# Reading an antibody interface on an AsnC/Lrp domain

The target is the transcription regulator AsnC/Lrp ligand binding domain-containing protein from Nitrososphaerota.

Target sequence: MENLFSTAFVLIMCKQDSATDVTNQLDDIDTVKEITTVDGPWRMIVKLESSNLDHIRDAIRYKLRRISGIETTLTLVKYMQ

Starting antibody Fv, numbered sequentially along each chain: VH: EVQLVESGAEVKKPGSSVKVSCKASGYTFTFHIMHWVRQAPGQGLEWMGGIAPLFGLAYYAQKFQGRVTITADESTSTAYMELSSLRSEDTAVYYCAREASKFLGLLDVWGQGTTVTVSS VL: QSALTQPASVSGSLGQSVTISCTGTSSDVKDLYDASWYQQHPGKAPNLMIYEDKRASGVSNRFSGSKSGNTASLTISGLQAEDEADYYCSSLQSKVQVVFGGGTKLTVL

Structure prediction before any mutation:
């Protein structure tokens, strides 16, 4: 009950030489709470968190999807019951 | 060529279980969520749940919570859906469908469907 | 019943245009921004046709999608016999679950 936040994790594959630019644009999204760089085809794992799942969906829909340096994403959504 | 090939038709008795397989090819299996959708005769499409194979994280429609188990095997690029405690109203065609990159819930590639008939 | 309402059937003559509506009926399905449309011929799997206002790869430009308020629309122009099929809209509910409309049978006269 104490945790009233909805959480999503977005795995991001970046276009060549785009990781820094993608990170900078992600930092401007207020629901983005953590950015973790990883090895392998996925360059980063992004944690989005908000008390409102609609804010997370809107951040993905209107902001994250518009970042030009992203090759592809995989979104995992966690929600409160 | 992206393909999803499902296992063959099944005839089951009430109270038993069925496990349908969906073998993916032509893309990297762990990059996409796999969904399961069923369709009873003469009825519409009904979403059952999905899985992110990379982490083995499955999630389910509330209606099926407790009766459905969705799993994935990365080494064979195969997803599975198991439905237990079968009833006659579970008679349907069961589809696997791949979620498109970047678009939540958008199902861009579908399997051919597996007919499951539940009868005494 | 479904959070997305479609007419049960629509019809049109060869060469004409038809529009199939899909309306969100609950607070969980609000703006249909992510609405998509699937075509299903008898005995076949559904096939993605439209997502948002875009056509899926290989889909004829006779098919177009639009949205106004809580209603998404699929328009098929220049109707051909092969367009006779069932059409389903789909969207996300507020818990990011996939929902389908009840389906619309299109009859080409």
């Amino acid at each position: 009950m104490e945790n009233l936040f909805s959480t999503a994790f977005v795995l991001i594959m970046c276009k060549q030489d785009s990781a820094t630019d993608v990170t900078n644009q992600l930092d401007d999204i207020d629901t983005v709470k953590e950015i973790t760089t990883v090895d392998g085809p996925w360059r980063m794992i992004v944690k989005l968190e908000s008390s409102n799942l609609d804010h997370i969906r809107d951040a993905i829909r209107y902001k994250l999807r518009r970042i030009s340096g992203i090759e592809t994403t995989l979104t995992l959504v966690k929600y409160m019951q | 060529e992206v393909q999803l090939v499902e296992s063959g038709a099944e005839v089951k008795k009430p109270g038993s279980s069925v496990k349908v397989s969906c073998k993916a090819s032509g893309y990297t299996f762990t990059f996409h969520i796999m969904h399961w959708v069923r369709q009873a005769p003469g009825q519409g499409l009904e979403w059952m749940g999905g899985i992110a194979p990379l982490f083995g994280l499955a999630y389910y429609a509330q209606k099926f919570q407790g009766r459905v188990t969705i799993t994935a095997d990365e080494s064979t690029s195969t997803a599975y859906m198991e439905l237990s405690s079968l009833r006659s109203e579970d008679t349907a065609v069961y589809y696997c469908a791949r979620e498109a990159s970047k678009f939540l819930g958008l199902l861009d590639v579908w399997g051919q469907g597996t007919t499951v008939t539940v009868s005494s | 019943q479904s959070a997305l309402t479609q007419p049960a059937s629509v019809s049109g003559s060869l060469g004409q245009s038809v529009t199939i509506s899909c309306t969100g009926t609950s607070s969980d399905v609000k703006d249909l921004y992510d609405a998509s449309w699937y075509q299903q011929h008898p005995g076949k799997a559904p096939n993605l046709m439209i997502y948002e206002d875009k056509r899926a790869s290989g889909v004829s430009n006779r098919f177009s999608g639009s949205k106004s308020g809580n209603t998404a629309s699929l328009t098929i122009s220049g109707l051909q016999a092969e367009d006779e099929a069932d059409y389903y809209c789909s969207s996300l509910q507020s818990k990011v679950q996939v929902v389908f409309g009840g389906g619309t049978k299109l009859t080409v006269l």

Every structure and binding outcome here is a computer prediction, and none is measured.

## The target's helical face and neighbouring strands

The first step replaces light-chain tyrosine 33 with phenylalanine and light-chain serine 94 with threonine. Predicted binding is essentially unchanged. Phe33 rests against target Arg61 and Tyr62 as the tyrosine does, which suggests that the hydroxyl adds little. Thr94 still grazes target Arg57 but no longer reaches target Leu53, and heavy-chain Phe31 loses touch with target Pro41. The starting design remains the parent sequence, meaning the best design so far, on which each step is built.

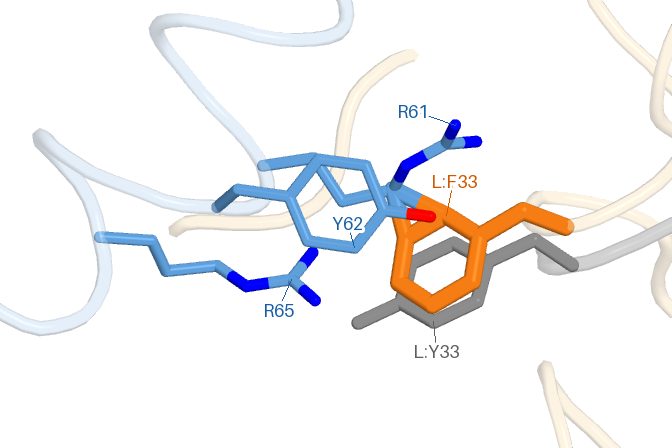
Light-chain tyrosine 33 to phenylalanine beside target Arg61, Tyr62 and Arg65, with the old side chain gray, the new one orange and target residues blue. Throughout, dashed lines are the polar contacts of just the one model drawn; the description keeps to bonds found in a majority of the models.

The next step changes heavy-chain isoleucine 33 to phenylalanine, heavy-chain lysine 102 to tryptophan and light-chain tyrosine 33 to tryptophan. The variant is a far poorer predicted binder and is set aside. In the parent sequence, heavy-chain Ile33 lies on target Leu74, while heavy-chain Lys102 leans on target Arg65 and hydrogen-bonds to the backbone of target Ile70. Larger rings may crowd the interface, but the variant cannot be placed reliably on the target, and no single replacement can be blamed.

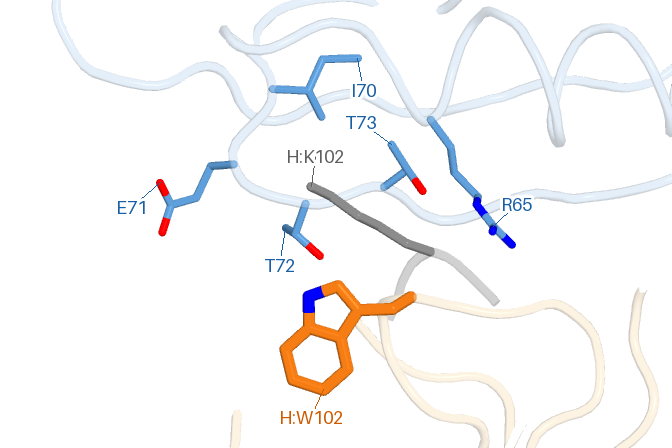
Heavy-chain lysine 102 to tryptophan, with the variant overlaid on the earlier design's pose, near target Arg65 and Ile70 to Thr73.

Heavy-chain leucine 54 to valine, heavy-chain leucine 104 to arginine and light-chain glutamate 52 to aspartate come together. Predicted binding is greatly reduced, so the parent sequence stays. There, heavy-chain Leu54 only brushes target Leu11, Trp42 and Leu74, heavy-chain Leu104 sits on target Thr75, and light-chain Glu52 forms a salt bridge with target Arg65. The variant has no dependable modelled arrangement. Arginine might be unwelcome near an arginine-rich surface, or the shorter aspartate might fail to reach its partner.

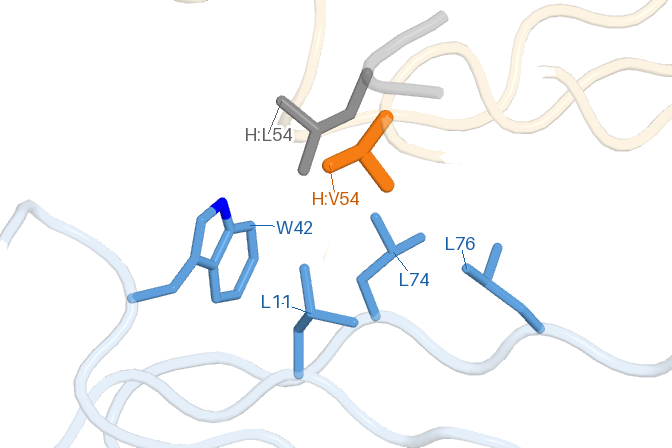
Heavy-chain leucine 54 to valine, with target Leu11, Trp42, Leu74 and Leu76.

Changing heavy-chain phenylalanine 55 to tyrosine and heavy-chain lysine 102 to aspartate gives a much poorer predicted binder, and neither replacement is kept. The modelled complex is too uncertain to read, leaving only the old contacts as a guide. Tyrosine adds a polar hydroxyl to a ring that lies against target Leu11 and Leu76. Aspartate lacks both lysine's reach and its ability to donate a side-chain hydrogen bond to the backbone of target Ile70. Either could contribute.

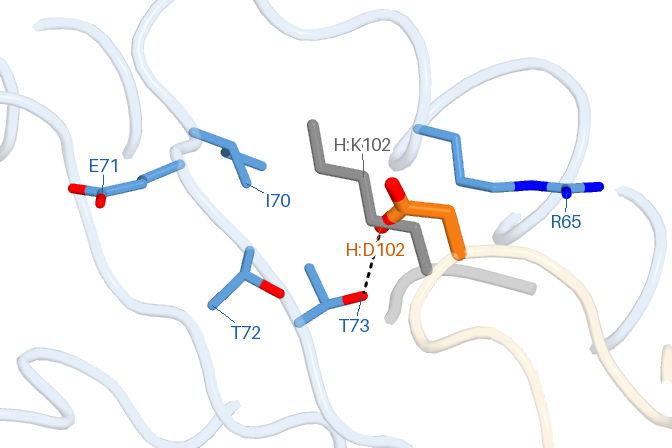
Heavy-chain lysine 102 to aspartate, with target Arg65 and Ile70 to Thr73.

The following step combines heavy-chain tyrosine 59 to phenylalanine, heavy-chain phenylalanine 103 to tyrosine and light-chain tyrosine 33 to aspartate. Predicted binding is improved, and all three enter the parent sequence. Heavy-chain position 59 makes no lasting contact before or after, and heavy-chain Tyr103 keeps a ring against target Arg65. Light-chain Asp33 gives up the packing on target Arg61 but stays against target Tyr62 and gains a hydrogen bond to it. That bond, and a negative charge near the target's arginines, offer a plausible explanation, although the aspartate is not tested alone.

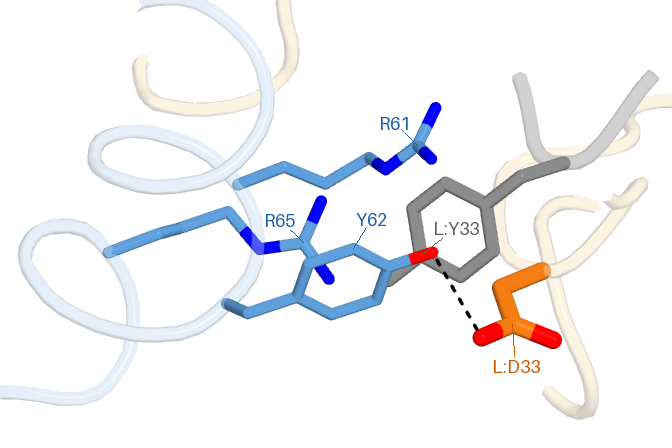
Light-chain tyrosine 33 to aspartate, with target Arg61, Tyr62 and Arg65.

## The strand surface and the loop at target Tyr79

With heavy-chain phenylalanine 55 to valine and heavy-chain leucine 104 to proline, predicted binding is reduced, and the pair is dropped. Both residues cover less of the target. Val55 keeps target Leu76 but loses Leu11, and Pro104 keeps target Thr75 but loses Ile60, which the leucine reaches in the current parent sequence. The hydrogen bond from heavy-chain Ser101 to the backbone of target Thr73 also disappears, perhaps because proline constrains the shape of heavy-chain CDR3.

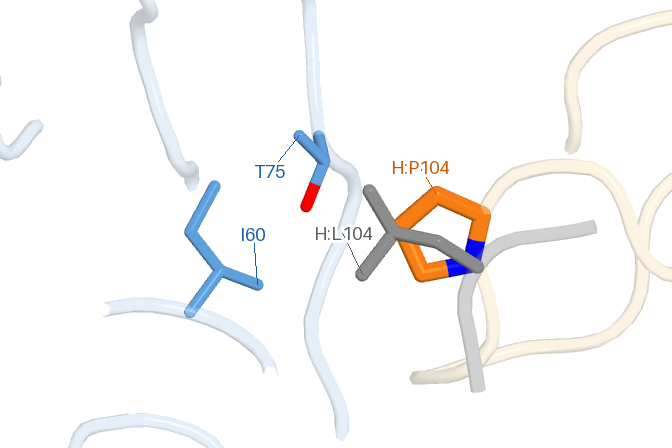
Heavy-chain leucine 104 to proline, with target Ile60 and Thr75.

Heavy-chain phenylalanine 55 to valine, made alone, leaves predicted binding about the same, and the parent sequence keeps its phenylalanine. Valine again touches target Leu76 without reaching Leu11, so the ring's extra reach appears dispensable. This comparison points to heavy-chain Pro104 as the likely cause of the previous loss.

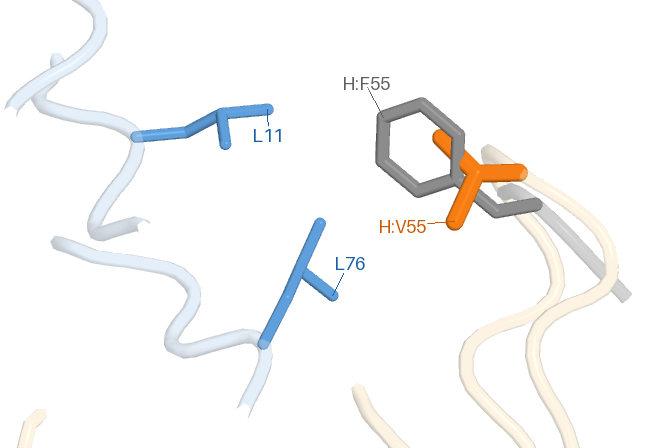
Heavy-chain phenylalanine 55 to valine, with target Leu11 and Leu76.

Light-chain lysine 95 to aspartate yields a better predicted binder, which becomes the parent sequence. The residue's own contacts do not explain this: it loses a hydrogen bond from its backbone to target Tyr79 and only skims target Leu53. The gains lie elsewhere. The backbone of light-chain Gln93 now hydrogen-bonds to target Arg57, light-chain Ser94 pairs backbone to backbone with target Asp54, and the backbone of heavy-chain Lys102 bonds to target Thr73. The replacement may let light-chain CDR3 settle more closely against the helix.

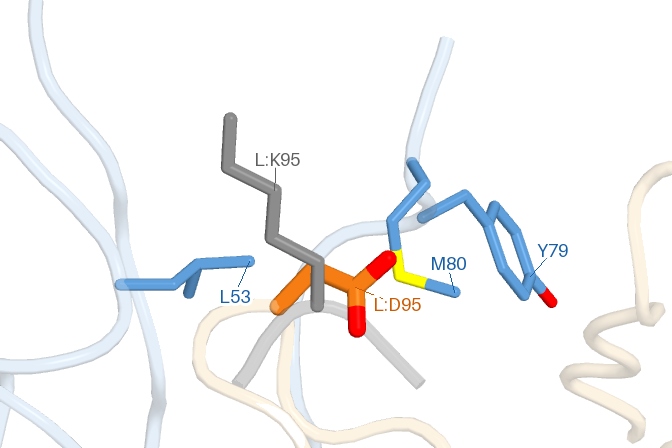
Light-chain lysine 95 to aspartate, with target Leu53, Tyr79 and Met80.

## Heavy-chain CDR1 and CDR3

Heavy-chain phenylalanine 31 to methionine is paired with heavy-chain tyrosine 103 to arginine. Predicted binding is sharply reduced, and the parent sequence stands. Its Phe31 nestles against target Met13 and Trp42, and its Tyr103 lies against target Arg65. Methionine may fit less snugly than a flat ring, and arginine would bring like charges together. With no trustworthy placement for the variant, both ideas remain conjecture.

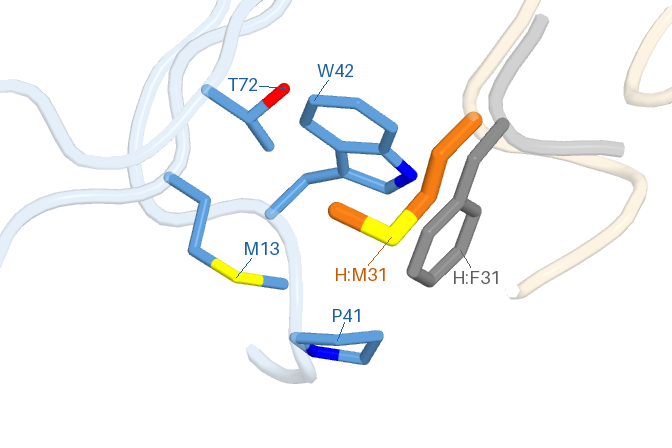
Heavy-chain phenylalanine 31 to methionine, with target Met13, Pro41, Trp42 and Thr72.

Heavy-chain isoleucine 33 to histidine makes a poorer predicted binder and is not retained. Histidine still contacts target Leu74 and even adds a hydrogen bond to the backbone of target Thr75. However, heavy-chain Ser101 and Lys102 lose their bonds to target Thr73, and light-chain Ser94 loses its bond to target Asp54. Fitting a polar ring into this hydrophobic spot seems to disturb more than the new bond repays.

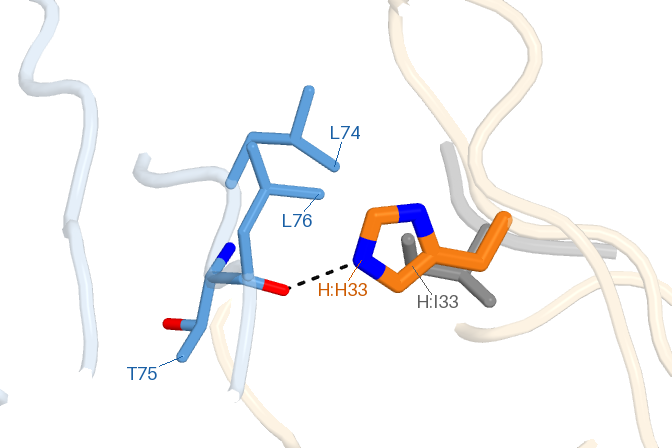
Heavy-chain isoleucine 33 to histidine, with target Leu74, Thr75 and Leu76.

The next replacement is heavy-chain lysine 102 to glutamate. Predicted binding is greatly reduced, so lysine stays. Lys102 runs along target Arg65, Ile70 and Thr72, with hydrogen bonds to the Ile70 backbone and to Thr73, whereas glutamate keeps only the Thr72 contact. Heavy-chain Leu54 also leaves target Leu74, and the bonds from heavy-chain Ser101 to target Thr73 and from light-chain Ser94 to target Asp54 vanish. The position appears to need a long, slender, positively charged hydrogen-bond donor, which also fits the earlier variants containing tryptophan or aspartate here.

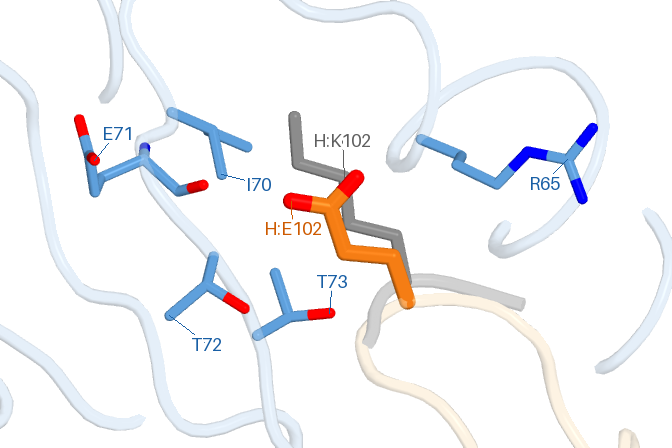
Heavy-chain lysine 102 to glutamate, with target Arg65 and Ile70 to Thr73.

## Light-chain loops and heavy-chain hydrophobic contacts

Light-chain aspartate 33 to tyrosine comes with light-chain leucine 92 to isoleucine. The result is a poorer predicted binder, and the parent sequence holds. The restored tyrosine loses the hydrogen bond and packing with target Tyr62 and only grazes target Arg61. Ile92 still lies against target Arg57, but its backbone no longer bonds to it. Light-chain Ser94 also parts from target Asp54, and light-chain Val96 from target Leu53. This fits a preference for aspartate at light-chain position 33, though isoleucine, which branches close to the backbone, could also unsettle its own loop.

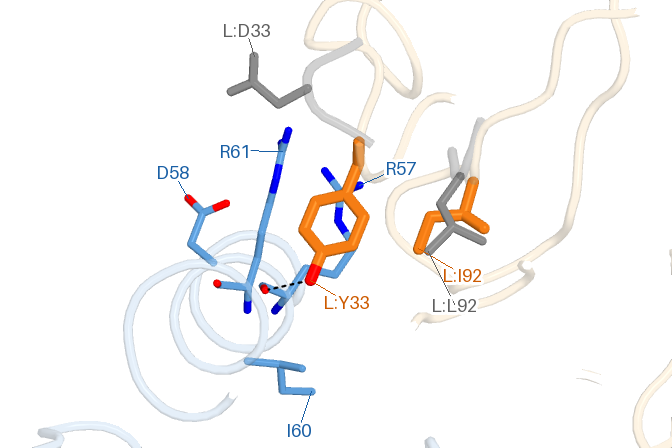
Light-chain aspartate 33 to tyrosine and leucine 92 to isoleucine, with the old binder overlaid on the new pose, near target Arg57, Asp58, Ile60 and Arg61.

After heavy-chain phenylalanine 31 to leucine and heavy-chain alanine 58 to methionine, predicted binding is strongly reduced, and both are discarded. Leu31 still meets target Met13 and Trp42, and position 58 has no persistent contact in either form. Heavy-chain Leu54 loses its packing against target Leu74, as does light-chain Ser94 against target Asp54, but these changes hardly explain so large a drop. The aromatic ring may matter, or methionine may distort heavy-chain CDR2.

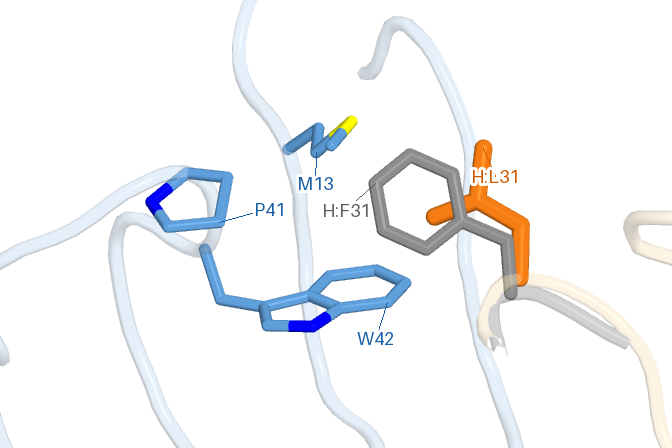
Heavy-chain phenylalanine 31 to leucine, with target Met13, Pro41 and Trp42.

Light-chain glutamate 52 to glutamine, together with light-chain glutamine 97 to valine, produces a far poorer predicted binder that is not carried forward. Its position on the target is uncertain. In the parent sequence, Glu52 pairs with target Arg65, while Gln97 has no regular partner on the target. Losing the salt bridge is the more obvious suspect, but valine could also alter the shape of light-chain CDR3.

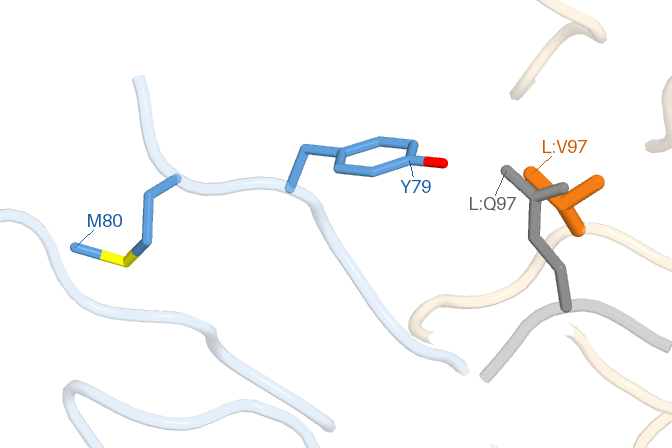
Light-chain glutamine 97 to valine, with target Tyr79 and Met80.

Another step joins heavy-chain phenylalanine 55 to valine with light-chain valine 96 to phenylalanine. Predicted binding is improved, and both pass into the parent sequence. Light-chain Phe96 keeps the valine's contacts with target Leu53, Arg57 and Val77 and extends to target Ile56 and Ile60. Heavy-chain Val55 again holds only target Leu76. Since that replacement is neutral alone in an earlier parent sequence, the gain probably comes from Phe96 filling a largely hydrophobic space. It comes even though heavy-chain Ser101 and Lys102 lose their hydrogen bonds to target Thr73, so those bonds appear not to be essential.

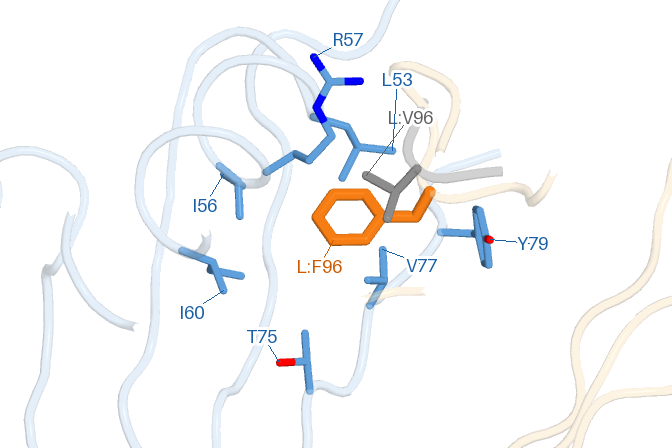
Light-chain valine 96 to phenylalanine, with target residues including Leu53, Ile56, Arg57, Ile60 and Val77.

## The whole interface

This last variant is the best of the series and a far better predicted binder than the start. It carries heavy-chain Val55, Phe59 and Tyr103, and light-chain Asp33, Asp95 and Phe96.

Final sequence: VH: EVQLVESGAEVKKPGSSVKVSCKASGYTFTFHIMHWVRQAPGQGLEWMGGIAPLVGLAFYAQKFQGRVTITADESTSTAYMELSSLRSEDTAVYYCAREASKYLGLLDVWGQGTTVTVSS VL: QSALTQPASVSGSLGQSVTISCTGTSSDVKDLDDASWYQQHPGKAPNLMIYEDKRASGVSNRFSGSKSGNTASLTISGLQAEDEADYYCSSLQSDFQVVFGGGTKLTVL

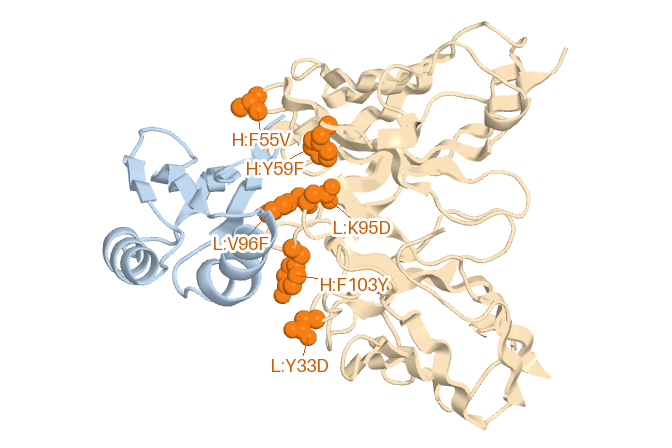
The whole final complex, with the target pale blue, the binder pale orange and side chains that differ from the start as orange spheres.

Along the target's helical face, the predictions favor acidic partners: light-chain Glu52 for target Arg65, light-chain Asp33 for target Tyr62 and, though untested, light-chain Asp31 and Asp34 for target Arg61. They also favor a large hydrophobic ring at light-chain position 96, and aspartate over lysine at 95, with the nearby backbone bonded to target Asp54 and Arg57.

On the heavy chain, the clearest predicted preference is for Lys102, reaching the backbone of target Ile70, followed in the loop by an aromatic residue at 103 and leucine at 104. Nonpolar side chains suit the target's strands and adjoining loop: heavy-chain Phe31 on target Met13 and Trp42, heavy-chain Ile33 and Leu54 on target Leu74, and valine or phenylalanine at heavy-chain 55 on target Leu76.

The predictions argue against an acid at heavy-chain 102, histidine at heavy-chain 33 and, probably, proline at heavy-chain 104. Less certainly, because these replacements appear only in combinations, they discourage arginine at heavy-chain 103 or 104, removing the ring of heavy-chain Phe31, and shortening or neutralizing light-chain Glu52.